# Fitting an antibody to an acidic surface

How can a binder satisfy a spread of acidic side chains while also covering the aromatic and aliphatic ones between them? That is the problem posed by this site on a GCN5-related N-acetyltransferase from Haliscomenobacter. Nothing here has been measured: all structures and effects on binding are model predictions.

Target sequence: MITFRTASPQDEAAIAQLHAESWQKHYRGIFSDEYLDQQVVKERAEVWAERFAHPLESRHLILAENEGQLCGFACIELNEDPVFGTLLDNLHVSSHVQGQGIGAQLMQRAAQLAEAQHPGIGFYLWVLEENHKARMFYELMGAIIQEAVPHDNPDGGTSMVCRCIWHRTADVYKR

Starting antibody Fv: VH: EVQLVESGGGLVQPGGSLRLSCAASGFTFGVGGMTWVRQAPGKGLEWVSVIWFLEGPFYADSVKGRFTISRHNSKNTLFLQMNSLRAEDTAVYYCARSQVKRGMNVWGQGTTVTVSS VL: DIQMTQSPSSLSASVGDRVTITCRASQSNSNGLNWYQQKPGKAPKLLIFADSKLQTGAPSRFSGSGSGTDFTLTISSLQPEDFATYYCQQSHGFLRLTFGQGTKLEIK

Modelled complex:
Amino acid sequence: MITFRTASPQDEAAIAQLHAESWQKHYRGIFSDEYLDQQVVKERAEVWAERFAHPLESRHLILAENEGQLCGFACIELNEDPVFGTLLDNLHVSSHVQGQGIGAQLMQRAAQLAEAQHPGIGFYLWVLEENHKARMFYELMGAIIQEAVPHDNPDGGTSMVCRCIWHRTADVYKR
Amino acid sequence: EVQLVESGGGLVQPGGSLRLSCAASGFTFGVGGMTWVRQAPGKGLEWVSVIWFLEGPFYADSVKGRFTISRHNSKNTLFLQMNSLRAEDTAVYYCARSQVKRGMNVWGQGTTVTVSS
Amino acid sequence: DIQMTQSPSSLSASVGDRVTITCRASQSNSNGLNWYQQKPGKAPKLLIFADSKLQTGAPSRFSGSGSGTDFTLTISSLQPEDFATYYCQQSHGFLRLTFGQGTKLEIK
Repeated sequence: MITFRTASPQDEAAIAQLHAESWQKHYRGIFSDEYLDQQVVKERAEVWAERFAHPLESRHLILAENEGQLCGFACIELNEDPVFGTLLDNLHVSSHVQGQGIGAQLMQRAAQLAEAQHPGIGFYLWVLEENHKARMFYELMGAIIQEAVPHDNPDGGTSMVCRCIWHRTADVYKR
Repeated sequence: EVQLVESGGGLVQPGGSLRLSCAASGFTFGVGGMTWVRQAPGKGLEWVSVIWFLEGPFYADSVKGRFTISRHNSKNTLFLQMNSLRAEDTAVYYCARSQVKRGMNVWGQGTTVTVSS
Repeated sequence: DIQMTQSPSSLSASVGDRVTITCRASQSNSNGLNWYQQKPGKAPKLLIFADSKLQTGAPSRFSGSGSGTDFTLTISSLQPEDFATYYCQQSHGFLRLTFGQGTKLEIK
């Protein structure tokens, strides 16, 4: 049974691990093997340690658990962009439970929280242009590709990223 | 040509607020990171804050909770909202473009903030 | 907390001298160490990135070396325009950027 809840400080290590494992799996061939194999685990642990040590009121984490074990999370930054609204900063689901709609449920719950806090603004994310599966998922959820720009990757390389938008946050979860 | 130009510095009393701007030209704003670095009179460089394209903002401990970094990508402008200013915030404030493995390779000329009664 | 310690804090040298400046990080990291030059009244300028790579437009008399926690900036033959303050700096993933306290290089 999949359950959802707000993160607490005790979840830091599990979130960091899932984030790193997701990048190691899904960004293979986009980020360098050196970065993914030797750096990403420590880097993600450091990022999440900082985020939990110095929380922001605008940052919200929603977790998905399968029988008490973390299997997905979503991280949003409320009202992050004055034009595009709330940023979905992270959406990751464990490979062991993919195909059960957990990503859609996390994103919809995050959007519901965002709409409650900031009614009537937009919702957006960035996705690697080469991540065709993620792009398809967001477009099926109703996102529009608004622009594509180069991005300096954590491995020192450059990739194109697409801005995916919903004009209204509520469009993420309606229907 | 890539350029960064800071503005918004001035004289402000302790406890006051000030908003700095950094206008970027010659590159697509939002690629990589944008950084504020300050330098108090006669002192060394001190990192203040960074905002990364895909990672959100991070702050030095000395300014956390008082300063907010933000950007307006369509206007190629970076901001630093400084609240609850203290005398030790007196400095020249530089904006810089940051890249993860390449340091801060483009710098503005700086804008001066003086916090004094 | 990550700390960067430069040695010496100041140094006097003559044109033509070989100069070394050291930087010690309290922790190692994989993002590399960068070196900056700053002249009075000017913004800093990147000289060296990723420990030893020369930034485009920087003079070839500047070189960086070291690894782990101990790094060195070398000027092989000091020129009049090299009298400035030098800073080392590391990025620690996305989290923070840390500068050394600086080394002022003065004409003897």

Numbering is sequential along each chain. Binder residues are labelled heavy or light, and the parent is the best design so far.

## Trial 1

Q: Do heavy V31G and light S91G confer improved recognition of the target?

A: No; predicted recognition is about the same, and the parent stays. In CDR-H1, heavy G31 trades valine's packing on target P150 for a backbone-to-backbone hydrogen bond with target D152, possibly an even exchange. Light 91 has no steady contact either way.

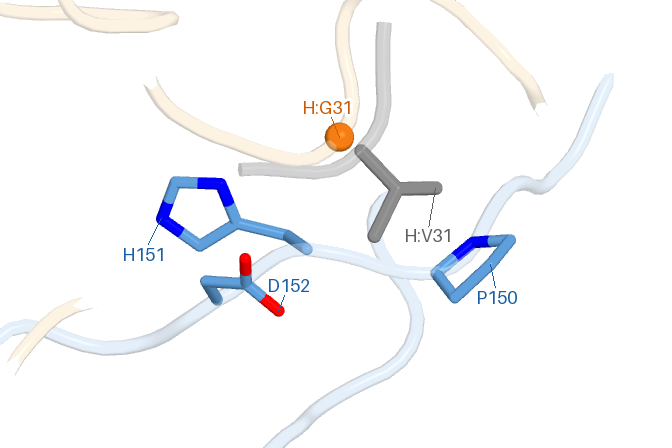
Heavy V31G beside target P150, H151 and D152, with the old side chain gray, the new orange and the target blue. Dashes in these pictures mark polar contacts in a single prediction; the text goes by what most predictions agree on, which may be fewer bonds.

## Trial 2

Q: Is heavy G30Y with heavy F53L an improvement or a regression in binding?

A: A predicted improvement, and both mutations carry forward. Heavy Y30 grazes target P150, where glycine had no steady contact. In CDR-H2, heavy F53 lay against target W126, V149, H151 and V161; leucine keeps only W126. Heavy E55 and Q99 also lose polar bonds, so the contacts do not explain the gain.

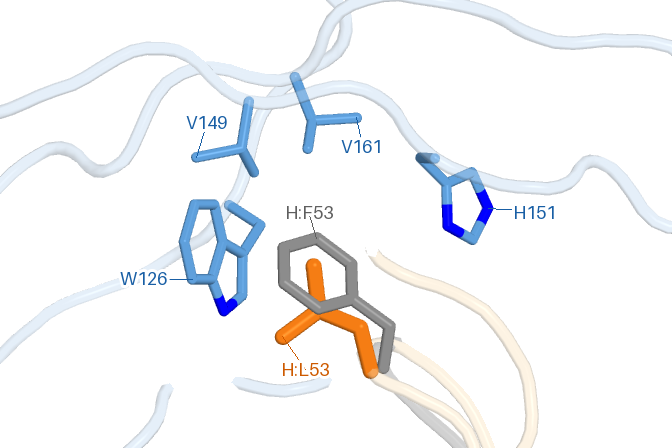
Heavy F53L beside target W126, V149, H151 and V161.

## Trial 3

Q: Does heavy L53I with light F94L improve binding, or is it a liability?

A: It's a predicted liability, and is dropped. Heavy I53 keeps target W126 and adds H151. Light L94 keeps target P154 but exchanges N153 for E43. Either isoleucine's branching near the backbone or the loss of the aromatic ring could worsen the fit.

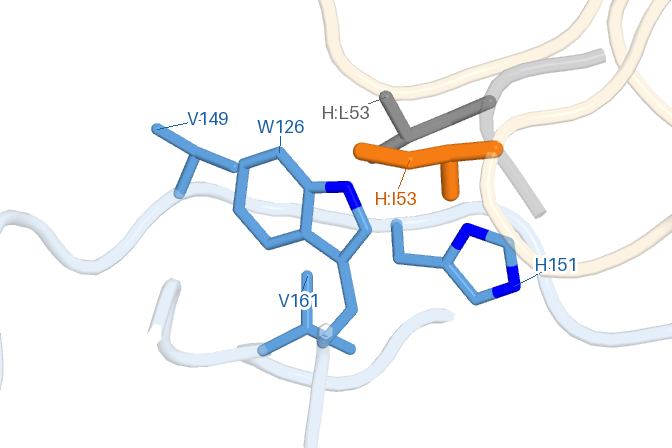
Heavy L53I beside target W126, V149, H151 and V161.

## Trial 4

Q: What happens to binding with heavy V31W and light L95Y?

A: It is expected to stay level, so neither is kept. Heavy W31 loses valine's contact with target P150. Light Y95 gives up target V47 but hydrogen-bonds to E46, and heavy E55 regains a salt bridge with target R51. Gains and losses may cancel.

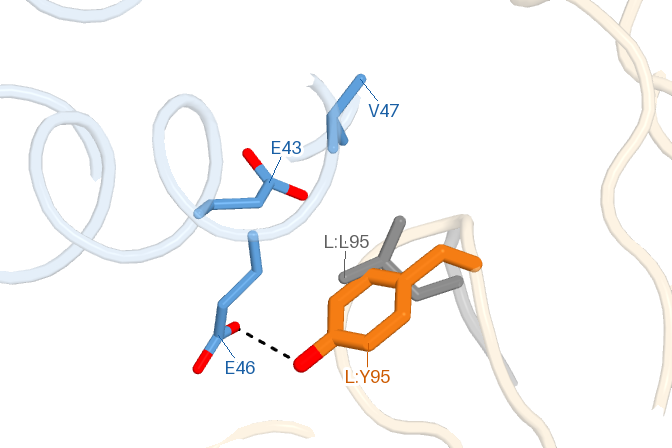
Light L95Y beside target E43, E46 and V47.

## Trial 5

Q: Does heavy V100I with light Q55H retain, exceed or fall short of the parent's binding?

A: It retains it in the prediction, and the parent stands. Like valine, heavy I100 rests on target P154 and hydrogen-bonds through its backbone to target D152, so the extra carbon seems to add little. Light 55 has no steady contact before or after.

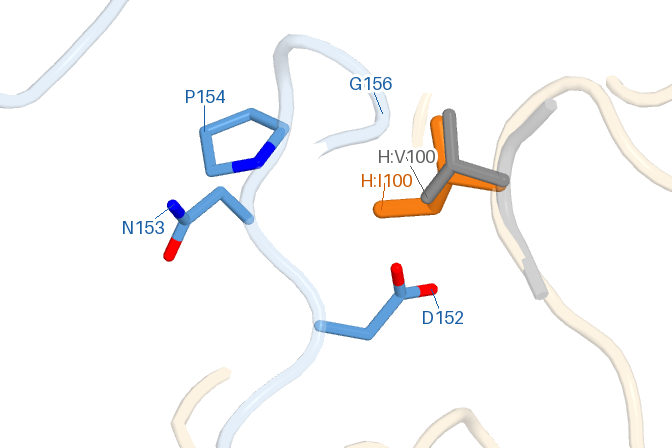
Heavy V100I beside target D152, N153, P154 and G156.

## Trial 6

Q: How does heavy Q99R change affinity for the target?

A: It is predicted to raise it, and is kept. Glutamine at this CDR-H3 position only brushed target D152; arginine lies against it and forms a salt bridge. Pairing a long, positive side chain with the carboxylate probably drives the gain. Heavy Y30 also settles onto target W126.

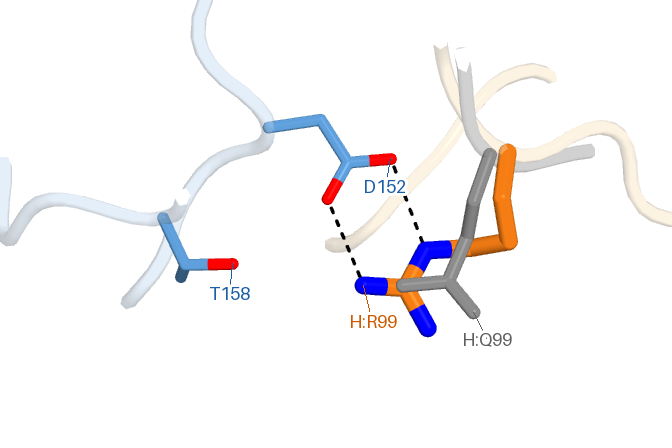
Heavy Q99R beside target D152 and T158.

## Trial 7

Q: Do heavy Y30D and heavy R99N confer improved recognition?

A: No, predicted recognition worsens sharply, and both are discarded. Heavy D30 loses tyrosine's packing on target W126 and V149. Heavy N99 replaces the salt bridge to target D152 with a hydrogen bond, and heavy V100 loses its hold on target D152 and P154. A more negative binder plausibly suits this acidic surface poorly, though the two effects cannot be separated.

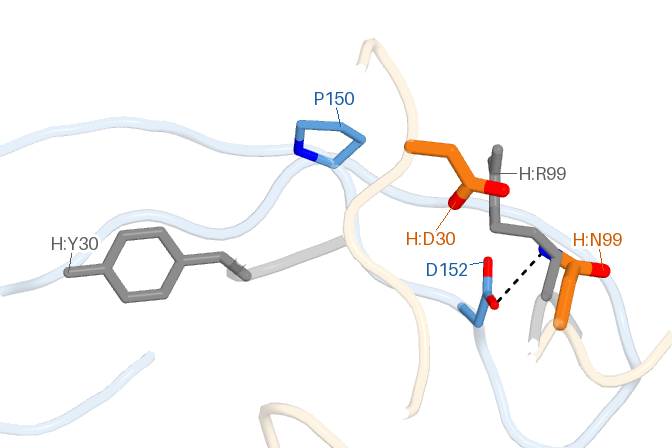
Heavy Y30D and R99N near target P150 and D152, with the old binder overlaid on the new pose.

## Trial 8

Q: Is heavy V31I with heavy N105D an improvement or a regression over the parent?

A: An improvement in modelled binding, and both carry forward. Heavy I31 keeps target P150, reaches H151 and bonds backbone to backbone with D152. Heavy Y30 gains a backbone hydrogen bond to target H151. Isoleucine may seat the loop better along this strand, though heavy D105 could contribute without any steady contact.

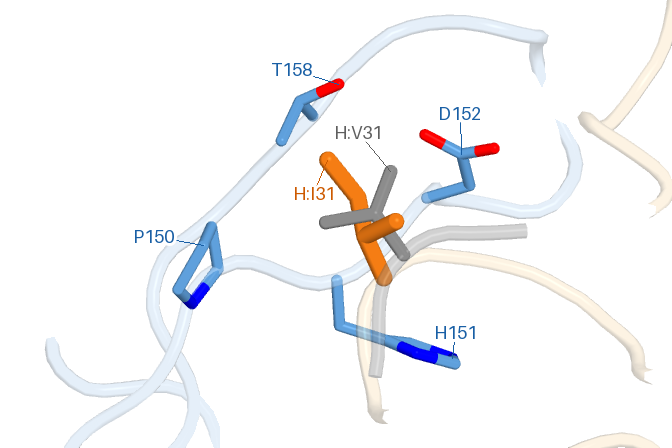
Heavy V31I beside target P150, H151, D152 and T158.

## Trial 9

Q: Does heavy G32L with heavy L54F improve binding, or is it a liability?

A: It's a large predicted liability, and the parent stays. Heavy L32, like glycine, only skims target D152. Heavy F54 adds target V161 to leucine's contacts with W126 and H151, but heavy Y30 and I31 lose their backbone bonds to the target. Extra bulk at either site may displace CDR-H1.

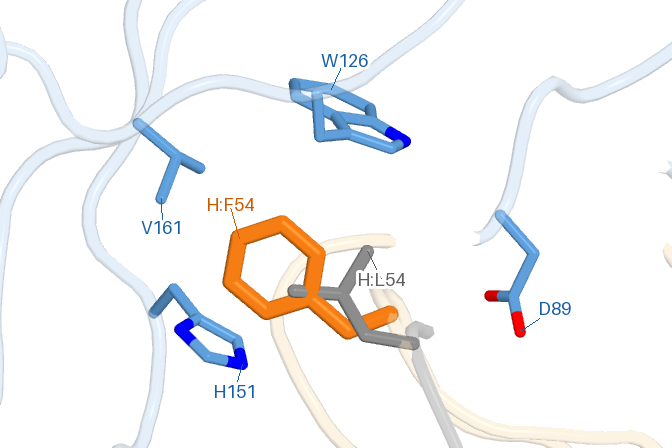
Heavy L54F beside target D89, W126, H151 and V161.

## Trial 10

Q: What happens to binding with heavy L53Q and light S30H?

A: Predicted binding deteriorates, so neither is kept. Heavy Q53 hydrogen-bonds to the backbone of target P150 but leaves target W126, as does heavy Y30. Light H30 meets target Q39 more fully than serine did. Uncovering the tryptophan may cost more than these contacts repay.

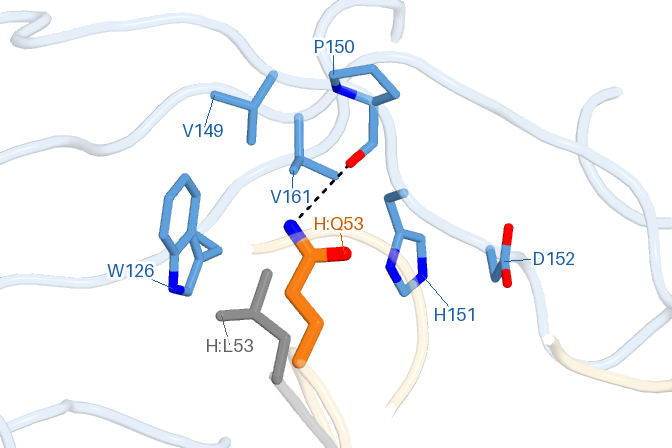
Heavy L53Q beside target W126, P150, H151 and their neighbours.

## Trial 11

Q: Does heavy T28I with heavy R99K retain, exceed or fall short of the parent's binding?

A: It is predicted to fall short, and is dropped. Heavy 28 touches target P150 either way. Heavy K99 stays against target D152 but loses the salt bridge. This suggests that arginine's reach and shape matter beyond its charge, although heavy I28 may share the blame.

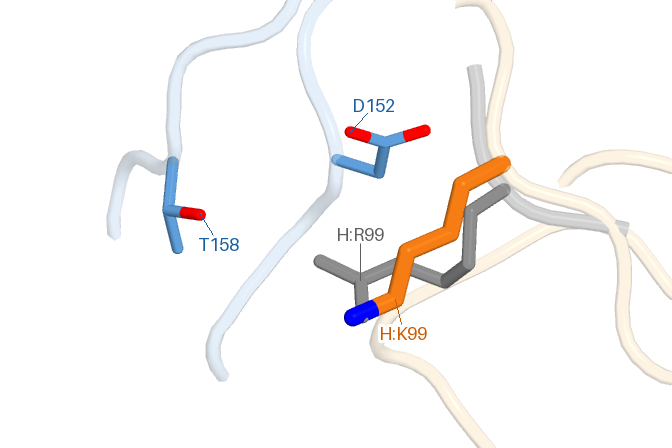
Heavy R99K beside target D152 and T158.

## Trial 12

Q: How does heavy E55L change affinity?

A: It lowers predicted affinity, so glutamate stays. This CDR-H2 residue exchanges a salt bridge with target R44 for nonpolar contact with target V47, and heavy P57 slips off target L56. The site is acidic overall, but this helix carries arginines and appears to favor a negative partner here.

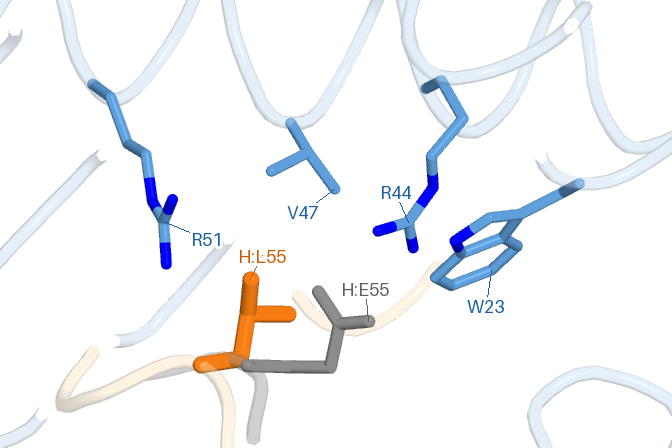
Heavy E55L beside target W23, R44, V47 and R51.

## Trial 13

Q: Do heavy S98A and light G93S confer improved recognition?

A: No; computed recognition is essentially unaffected, and the parent stands. Neither position had a steady contact; now heavy A98 grazes target D152, and light S93 grazes target E43 and E46. Heavy Y30 and I31 lose backbone bonds to the target without evident cost, so those bonds alone are unlikely to explain earlier outcomes.

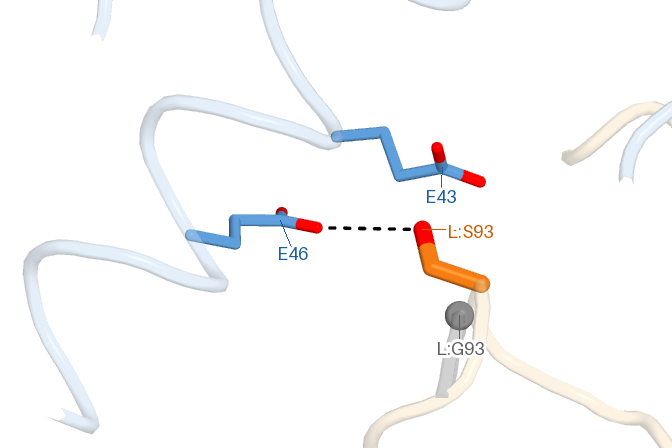
Light G93S beside target E43 and E46.

## Trial 14

Q: Is light S30N with light L95I an improvement or a regression in binding?

A: A predicted improvement, and both are kept. In CDR-L1, light N30 rests against target Q39, which serine scarcely reached. In CDR-L3, light I95 covers target E46, V47 and E50, as leucine did. Heavy E55 gains a backbone hydrogen bond to target R51. Either mutation may refine the fit along the helix.

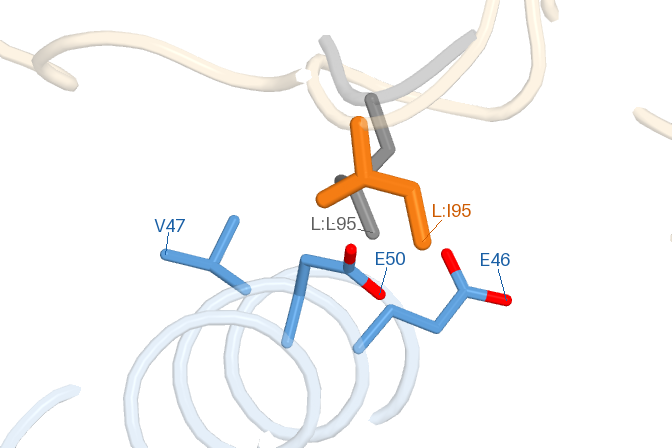
Light L95I beside target E46, V47 and E50.

## Trial 15

Q: Does heavy L53E improve binding, or is it a liability?

A: It's a predicted liability, so leucine stays. Leucine covered target W126 and H151, whereas glutamate hardly reaches W126. Heavy Y30 also loses target W126 and V149. A carboxylate is costly to remove from water, which probably makes it a poor match for this aromatic patch.

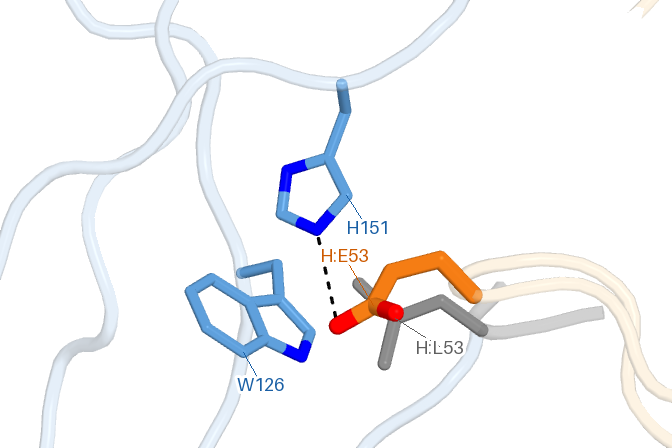
Heavy L53E beside target W126 and H151.

## The resulting design

The best design comes from trial 14 and is predicted to bind far better than the start, with a confidently modelled interface. It carries heavy G30Y, V31I, F53L, Q99R and N105D, plus light S30N and L95I.

Final sequence: VH: EVQLVESGGGLVQPGGSLRLSCAASGFTFYIGGMTWVRQAPGKGLEWVSVIWLLEGPFYADSVKGRFTISRHNSKNTLFLQMNSLRAEDTAVYYCARSRVKRGMDVWGQGTTVTVSS VL: DIQMTQSPSSLSASVGDRVTITCRASQSNNNGLNWYQQKPGKAPKLLIFADSKLQTGAPSRFSGSGSGTDFTLTISSLQPEDFATYYCQQSHGFIRLTFGQGTKLEIK

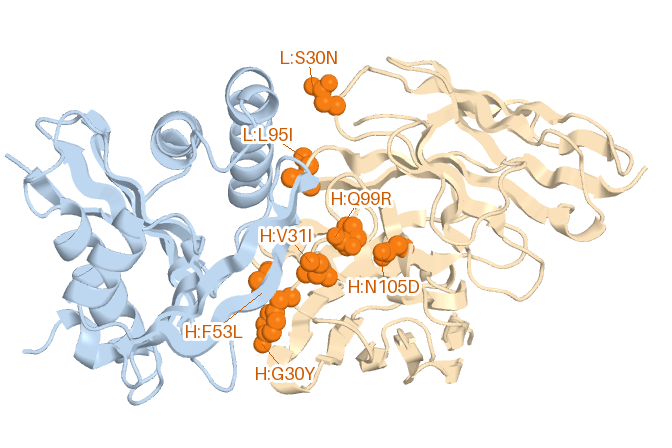
The final complex, with the target pale blue, the binder pale orange and mutated side chains as orange spheres.

## What this target wants

The predictions favor locally matched charges. Arginine at heavy 99 facing target D152 and glutamate at heavy 55 facing target R44 are each supported by a single mutation. Heavy K64 and light R96 pair with target E50, though neither is varied.

They also favor nonpolar cover over target W126 and V149 to H151: tyrosine at heavy 30, isoleucine at heavy 31 and leucines at heavy 53 and 54. Heavy V100 covers target P154, while light N30, F94 and I95 line the helical face. Most of these preferences rest on paired mutations and are less certain.

The predictions argue against polar or acidic residues at heavy 53, aspartate at heavy 30, lysine or asparagine at heavy 99, leucine at heavy 55, and enlarging heavy 32 and 54 together.